# Fitting a minibinder to a soapwort protein

The starting design is a 65-residue minibinder with three helices, set against a reverse transcriptase zinc-binding domain-containing protein from Saponaria officinalis. All structures here are modelled, and every verdict on binding is a prediction drawn from the computed interface, not a measurement.

Target sequence: MSRFGYDGDLSCCLCADSPETSAHLFFECKYSIMCLQFTAGRLGICIPNTGTWNWWETHRFKSMLHTKMIGAAIVALIYYIWKARNHSLHNATLVRPGIWIKPIISDLVYRCKSQISDCLWSS

Starting binder: EKSFKEKLADAVFKAYDKDPEKFKKAIKKLPEELDKNTPDPEEFKKKMLETLEKNTGVSFLSILQ

Modelled complex:
């Protein structure tokens, strides 16, 4: 079996466990799933932890605001995961998710100031 | 001046508000329609925004202007 996570650059440069198809990179890669889990956690939004994004269309969030925030997070993460992959390919290094997730959270909080505050408080 | 990320979040919220189910499908399809080997960051952003606009019917490409 492949090793966990960041211990090598075998196939996928982010997770080192599987061939790097587009579906893998964005939907299935452990690095990408961890990024979404970190982002949701920092927003105070509970999401399924199934190892993919396969729940996205059917999952029922507590509110429309939570759904919109996770949707925006996913779109932003697709771009930043692509950037992280290109950084890894050029530099043989992997940027830790915490470093680049912070701006995504800040933009979502700014966009939904009062509504975000209510969500974080009520969670 | 709003940042790219702020403008993107605004557009996402508009797309969801217009048609939540169409928006959810557009997000699911997005990685399938993108080329991870695109070398230029601006080209990747443009393709992502084009795909979102096509699949949601809400303006995304204007973010680049």
């Amino acid at each position: 079996m492949s090793r966990f996570g960041y211990d090598g650059d075998l196939s996928c440069c982010l997770c080192a466990d599987s061939p790097e198809t587009s579906a893998h990179l964005f939907f299935e890669c452990k690095y990408s799933i961890m990024c979404l889990q970190f982002t949701a956690g920092r927003l105070g939004i509970c999401i399924p932890n199934t190892g993919t994004w396969n729940w996205w269309e059917t999952h029922r969030f507590k509110s429309m605001l939570h759904t919109k925030m996770i949707g925006a997070a996913i779109v932003a993460l697709i771009y930043y995961i692509w950037k992280a992959r290109n950084h890894s390919l050029h530099n043989a290094t992997l940027v830790r998710p915490g470093i680049w997730i912070k701006p995504i959270i800040s933009d979502l909080v700014y966009r939904c100031k009062s509504q975000i505050s209510d969500c974080l408080w009520s969670s | 001046e709003k940042s790219f990320k702020e403008k993107l979040a605004d557009a996402v919220f508009k797309a969801y508000d217009k048609d939540p189910e169409k928006f959810k499908k557009a997000i699911k399809k997005l990685p399938e329609e993108l080329d991870k080997n695109t070398p230029d960051p601006e080209e990747f952003k443009k393709k992502m925004l084009e795909t979102l606009e096509k699949n949601t019917g809400v303006s995304f490409l204007s973010i680049l202007q």

Binder helix 1 runs past target K68, V75, D107 and R111. Helix 2 meets target W56, F26 and F27, the following loop reaches target W82 and R85, and helix 3 rests against target Y79. Each candidate is compared with the parent sequence, the best design so far. Replacements are always in the binder, and target residues are labelled as such.

## Helices 1 and 2 and the adjoining loop

What follows from E6Y, Y16L, D17W and K28G? E6 touches target D107 and Y110, and Y16 touches target M64, T67 and K68. D17 and K28 form salt bridges with target K68 and E57, respectively.

Prediction: The candidate ranks lower and is set aside. Y6 meets target Y110 and R111, L16 loses target M64, and W17 and G28 find no stable partner. The missing salt bridges may be responsible, and glycine could also loosen helix 2.

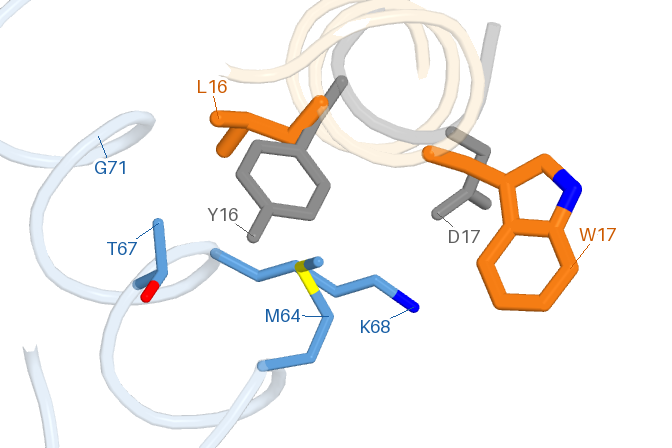
Y16L and D17W near target M64, T67 and K68, with old side chains gray, new ones orange and target residues blue. Each close-up shows one of several predicted models, with close polar atoms joined by dashes; the discussion ignores those that don't recur across predictions.

How does Y16V, K25Y, P31V and F44L compare? Y16 lies against target M64, T67 and K68, and K25 grazes target E57. P31 contacts target F26, F27 and I78, while F44 contacts target I78, Y79 and W82.

Prediction: Computed binding holds level, so the parent sequence stays. V16 keeps the same partners, V31 and L44 lose target I78, V31 adds target S22 and A23, and Y25 has no lasting contact. Position 16 apparently can manage without a ring.

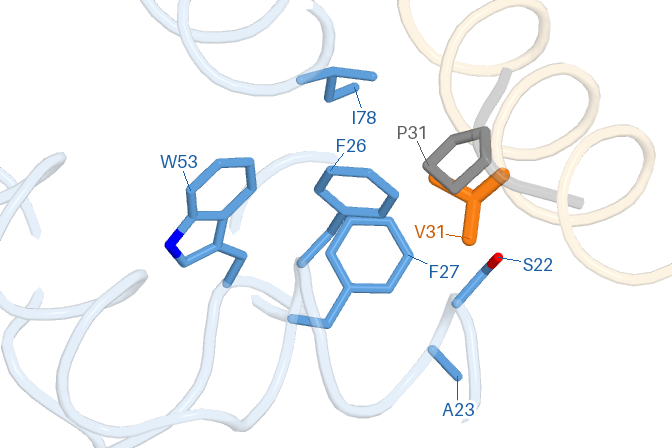
P31V beside target S22, A23, F26 and F27.

What does T38K do to a loop position that only brushes target W82 and N86?

Prediction: The ranking is essentially unchanged, and T38 stays. K38 touches target W82 and forms a salt bridge with target E20, but sits near the positive target R85. Binder K36 also loses some contact with target E20, so gains and losses may cancel.

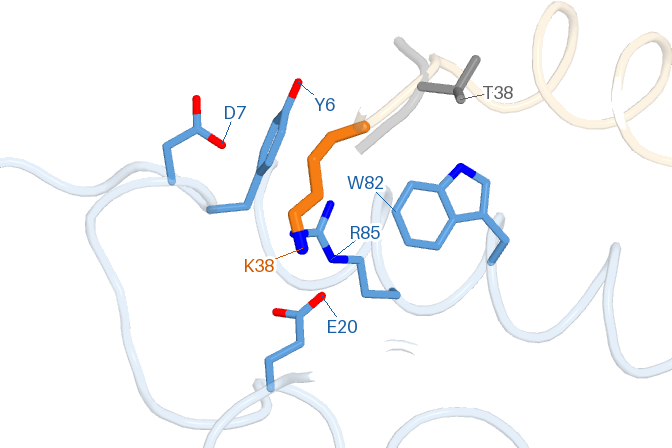
T38K near target E20, W82 and R85.

What about D10E, F13E, K25R and M48L? D10 pairs with target R111, and F13 nestles among target L65, K68, M69, R111 and C112. K25 skims target E57, and M48 touches target V75 and Y79.

Prediction: The modelled interface is about as good, and nothing is adopted. E13 forms salt bridges with target K68 and R111, perhaps compensating for the lost ring. E10 and R25 make only glancing contact, and L48 retains target V75.

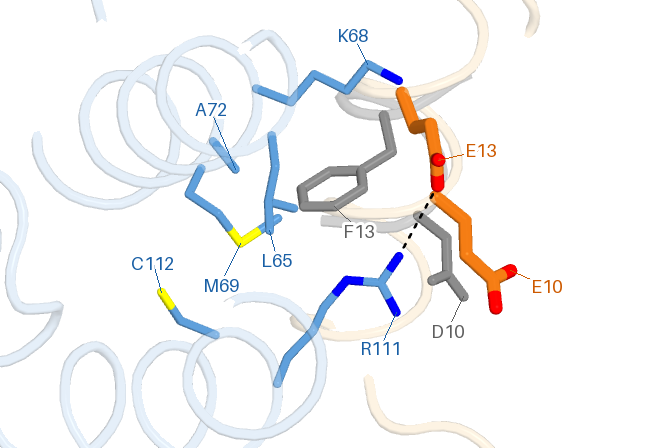
F13E and D10E near target K68, M69, R111 and C112.

Does I27V matter, given that I27 touches target W56, I74 and V75?

Prediction: The candidate ranks alongside the parent sequence, which is retained. V27 keeps only target W56, but binder F23 picks up target V75, possibly covering for the shorter side chain.

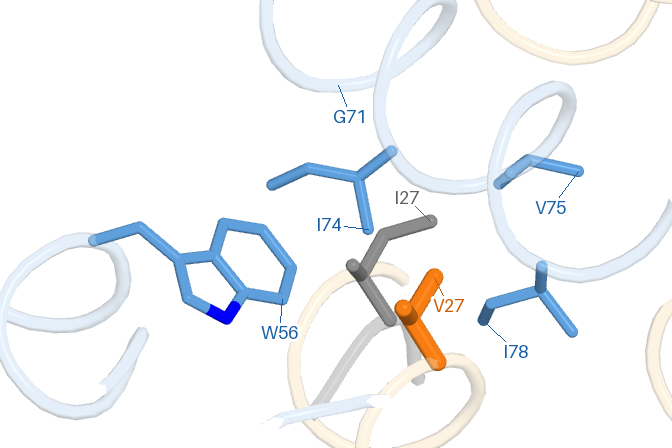
I27V beside target W56, I74 and V75.

What happens when I27V joins K5R, Y16F and K36I? K5 hydrogen-bonds to target Y80 and touches target P103 and D107. Y16 and I27 have the partners already described. K36 pairs with target E20, lies near the like-charged target R85, and makes backbone hydrogen bonds with target W82 and R85.

Prediction: This candidate is predicted to bind more tightly and becomes the parent sequence. R5 gains a salt bridge with target D107 and contact with target I104. F16 keeps its partners, and V27 touches target W56 and I74. I36 preserves the backbone bonds, adds target S22 and F26, and removes the charge repulsion. Any of these could contribute, though I27V alone makes no difference.

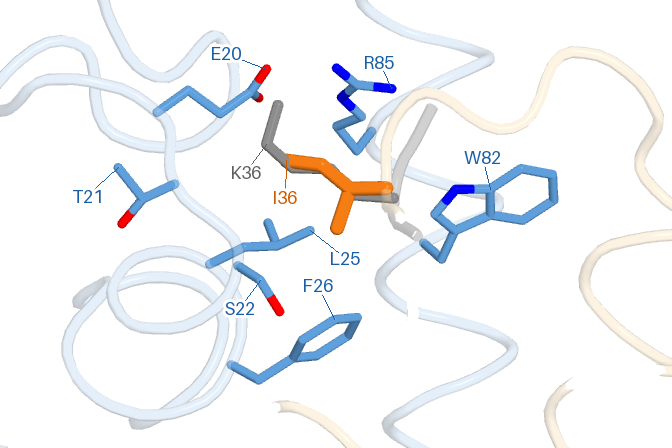
K36I among target E20, L25, F26, W82 and R85.

## Around the target's aromatic residues

How do F4Y, K25A, L34D and P41K fare? F4 touches target Y79 and P41 touches target W82. K25 grazes target E57, while L34 grazes target S22 and I78.

Prediction: Computed binding goes down sharply, and the candidate is dropped. K41 and A25 behave much as their predecessors do, but Y4 and D34 have no stable partners. Binder V27 also loses target W56 and I74. A charge in place of L34 may disturb the nearby hydrophobic packing, although no replacement is isolated.

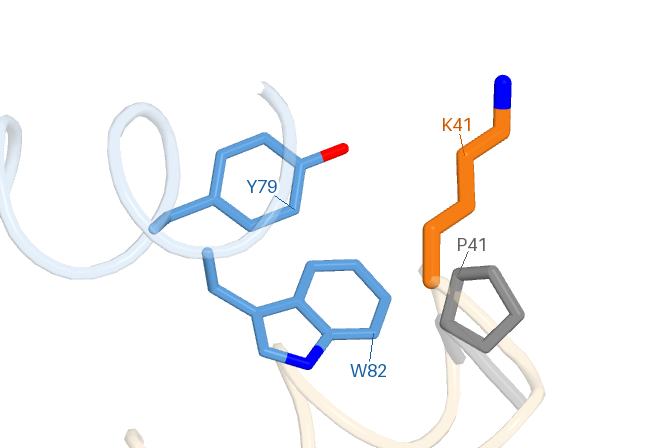
P41K beside target Y79 and W82.

What is the effect of K24Y? K24 lies against target W56 and E57, with a backbone hydrogen bond to the tryptophan.

Prediction: Predicted binding hardly moves, so K24 remains. Y24 touches both residues but loses the hydrogen bond. The ring seems to offer no net advantage over lysine's long chain.

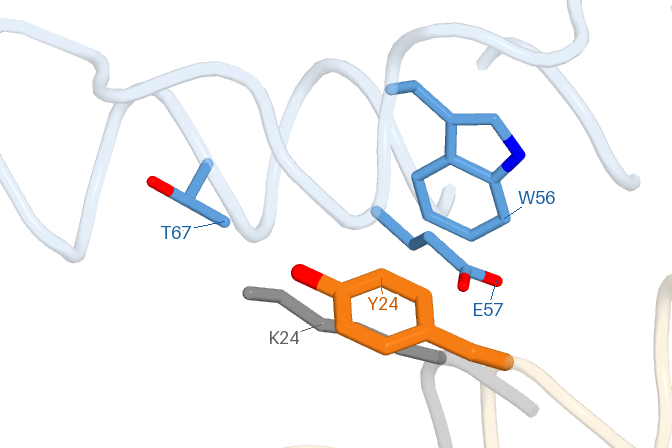
K24Y beside target W56 and E57.

Where do R5L, E6R, L8E and D17S lead? R5 pairs with target D107 and touches target Y80, P103 and I104. E6 sits near the like-charged target D107, L8 contacts target V75 and A76, and D17 pairs with target K68.

Prediction: The result is a near tie, and the parent sequence stands. L5 settles against target A72, A76, I104, D107 and L108, while R6 only brushes target D107. E8 has no lasting contact, and S17 hydrogen-bonds to target K68. New hydrophobic contacts may offset the lost salt bridges.

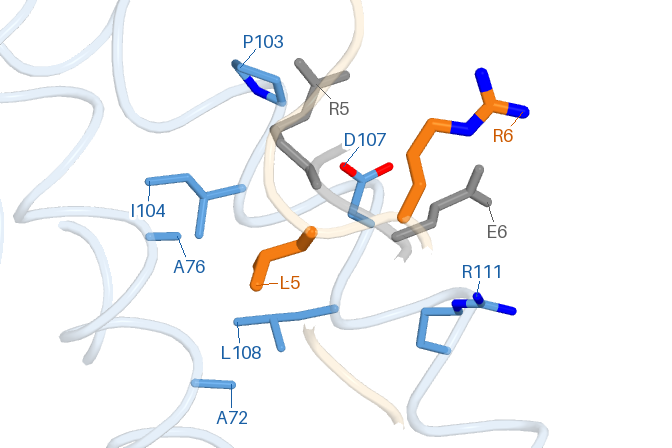
R5L and E6R near target A76, I104, D107 and L108.

What comes of E6D, D17Y, K24L and T38D? E6 touches target D107, D17 pairs with target K68, K24 contacts target W56 and E57, and T38 skims target W82.

Prediction: The modelled interface deteriorates greatly, and all are discarded. D6, Y17 and D38 make only faint contact, and L24 keeps target W56 without the hydrogen bond. Since K24Y loses that bond harmlessly, likelier causes include the missing polar link to target K68 and aspartate's poor fit to a helix.

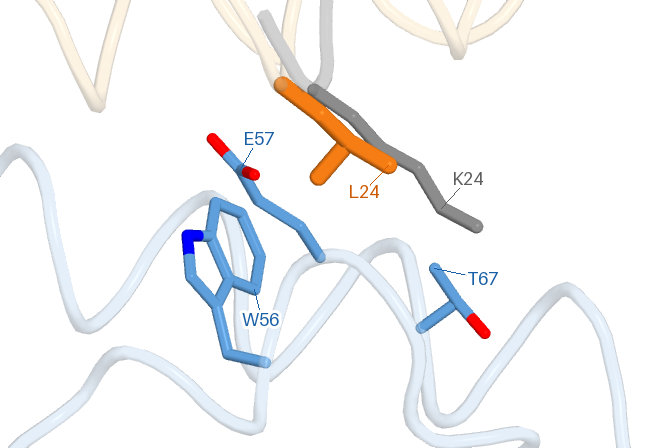
K24L near target W56 and E57.

How does the design respond to L8R, F16I, I36V and K45R? L8 touches target V75 and A76, F16 touches target M64, T67 and K68, and K45 touches target Y79. I36 spans a patch that includes target E20, L25, F26 and W82.

Prediction: It ranks about the same, leaving the parent sequence in place. R8 and R45 keep their partners, and I16 loses target M64. V36 covers less surface but retains the backbone bonds to target W82 and R85, which may matter more than side-chain size.

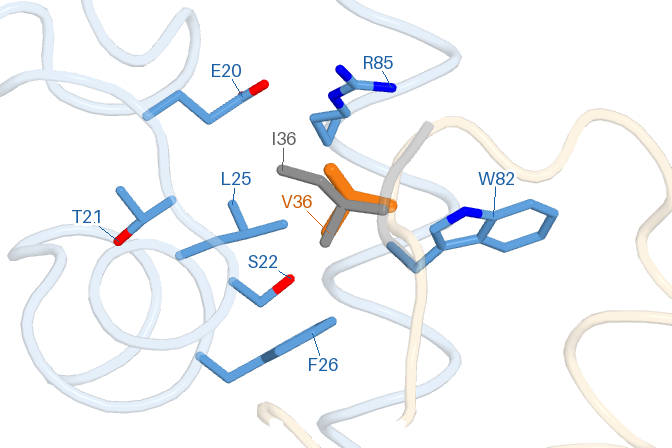
I36V among target L25, F26, W82 and R85.

What about F4W, E6D, F44L and L52D? F4 contacts target Y79, E6 contacts target D107, F44 contacts target Y79 and W82, and L52 grazes target V75.

Prediction: The set is predicted to diminish binding greatly and is rejected. D6 gains a salt bridge with target R111 and L44 keeps its partners, while W4 only skims target Y79 and D52 has no stable contact. The contacts explain little of so large a fall. D52 might destabilize the binder's own core, and D6 its first helix.

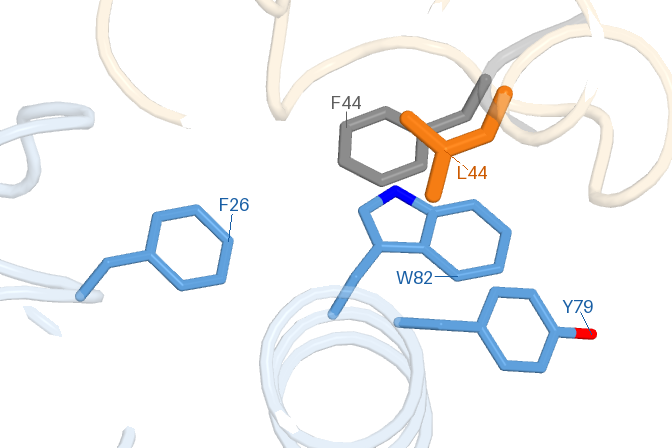
F44L near target F26, Y79 and W82.

What if I36K restores the original lysine, where isoleucine touches target L25 and F26 among others?

Prediction: Computed binding is much the same, and I36 is kept. K36 gives up those hydrophobic contacts, regains its salt bridge with target E20 and keeps the backbone bonds. The earlier improvement therefore probably does not rest on K36I alone.

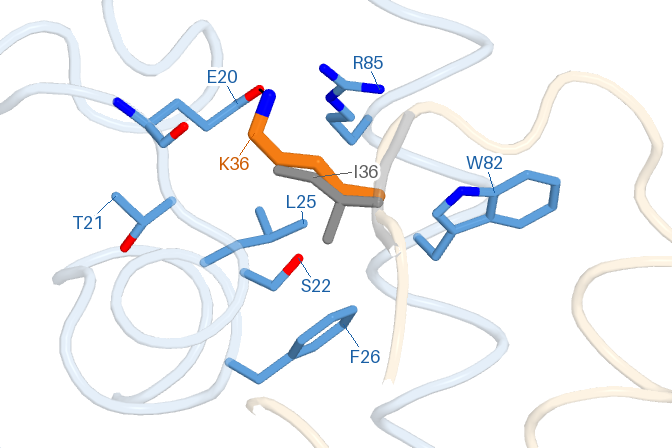
I36K among target E20, L25, F26, W82 and R85.

## The face of helix 1 and the loop

What does A9I change, at a position that only brushes target A72 and L108?

Prediction: The replacement is predicted to boost binding and enters the parent sequence. I9 lies against target D107, L108 and R111. The larger hydrophobic side chain probably fills space that alanine leaves empty, and as the sole replacement it earns the credit.

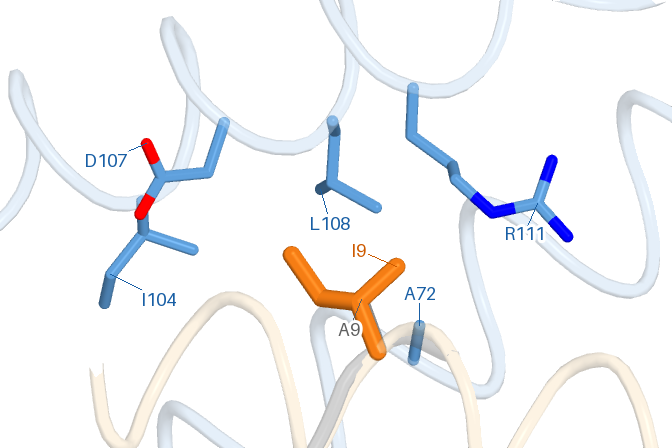
A9I beside target D107, L108 and R111.

How does V12S affect a position touching target A72 and V75?

Prediction: The ranking holds steady, and V12 stays. S12 keeps only target A72, but binder F23 and M48 now reach target V75, which may make up the difference.

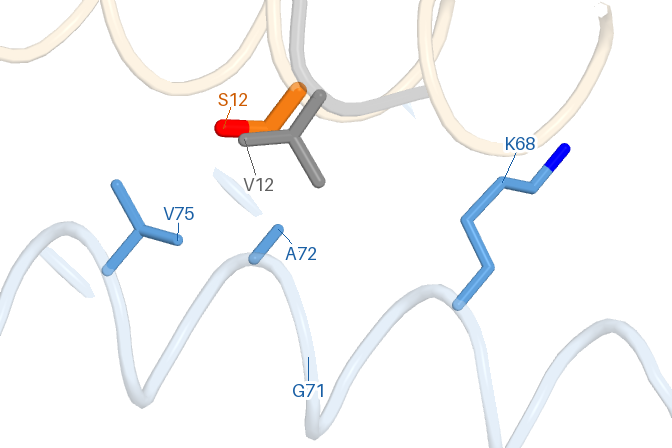
V12S beside target A72 and V75.

What results from E6N, L8W, F13H and I36R? E6 touches target D107, and L8 touches target V75 and A76. F13 contacts target K68, M69, A72, R111 and C112, while I36 covers the patch around target L25 and F26.

Prediction: The candidate is predicted to bind much more weakly and is not kept. N6 hydrogen-bonds to target R111, W8 adds target I104, and R36 pairs with target E20 while sitting near the like-charged target R85. H13 retains only target K68. Unlike E13, it gains no salt bridges in return for the lost packing, which may explain part of the decline.

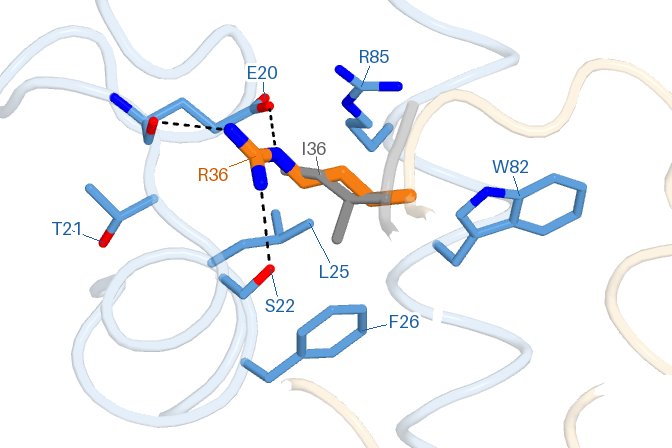
I36R near target E20, S22, L25 and R85.

How do I9T, F23L, P31D and D35E compare? I9 contacts target D107, L108 and R111, and F23 contacts target W56 and G71. P31 touches target F26, F27 and I78, and D35 grazes target W82.

Prediction: Computed binding goes down, so the parent sequence remains. T9 makes only faint contact, L23 has no stable partner, and E35 still grazes target W82. D31 hydrogen-bonds to the backbone of target A23 but loses target F26 and I78. Reduced hydrophobic packing is a plausible cause, consistent with the A9I result.

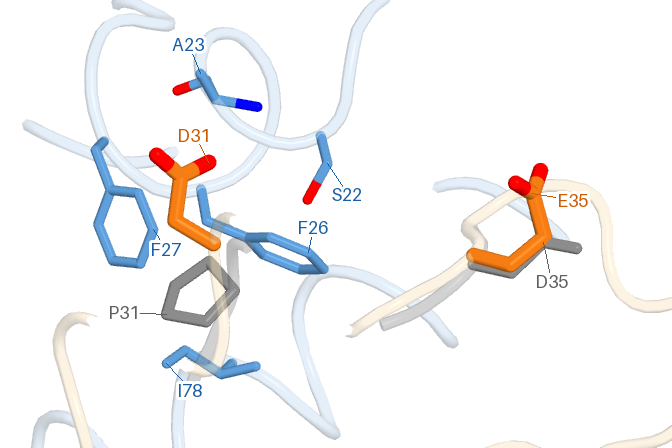
P31D and D35E with target A23, F26, F27 and I78.

What is the effect of S3T, V12L, T38A and S62D? V12 touches target A72 and V75, S3 skims target D107, T38 skims target W82 and N86, and S62 has no lasting contact.

Prediction: The modelled interface is comparable, and none is adopted. L12 keeps the same partners, while T3, A38 and D62 remain marginal, probably explaining the lack of change.

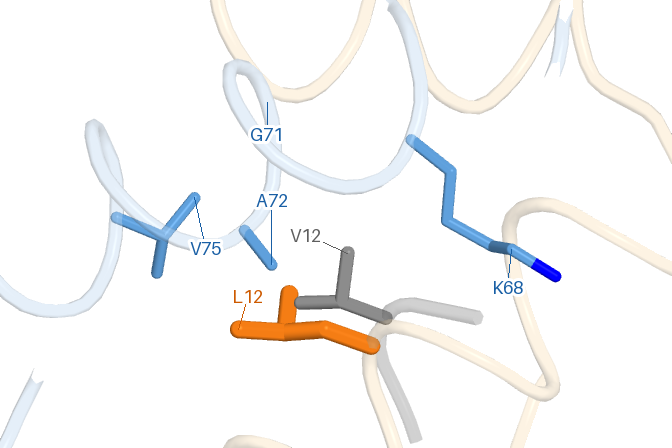
V12L beside target A72 and V75.

## What the target wants

The best design carries K5R, A9I, Y16F, I27V and K36I. It ranks far above the start, and its predicted interface is a confident one.

Final binder: EKSFREKLIDAVFKAFDKDPEKFKKAVKKLPEELDINTPDPEEFKKKMLETLEKNTGVSFLSILQ

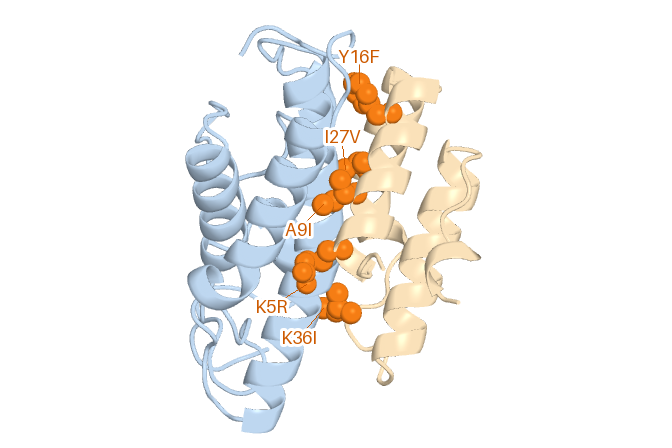
The final complex, with the target pale blue, the binder pale orange and side chains that differ from the start as orange spheres.

The predictions most clearly favor a substantial hydrophobic side chain, isoleucine, at binder position 9, against target L108 and R111. Along the same helix, position 5 accepts arginine paired with target D107 or leucine against the hydrophobic residues nearby. Position 13 suits phenylalanine, or glutamate pairing with target K68 and R111. Position 16 accepts several hydrophobic sizes, and position 17 does best with aspartate or serine bonding to target K68.

Elsewhere, the models favor hydrophobic residues at binder positions 23, 27 and 31, facing target W56, I74, F26 and F27, and at 44, facing target Y79 and W82. Position 36 accepts isoleucine, valine or lysine, each retaining backbone hydrogen bonds to target W82 and R85. Position 12 tolerates serine through leucine in size.

The changes to avoid are less certain, because each appears only in combination. Lower-ranking candidates include those with aspartate in place of binder P31, L34 or L52, aspartate or asparagine at 6, a bulky ring at 17, or a replacement for F4. An added salt bridge is no guarantee of better predicted binding, and the one isolated gain comes from fuller packing.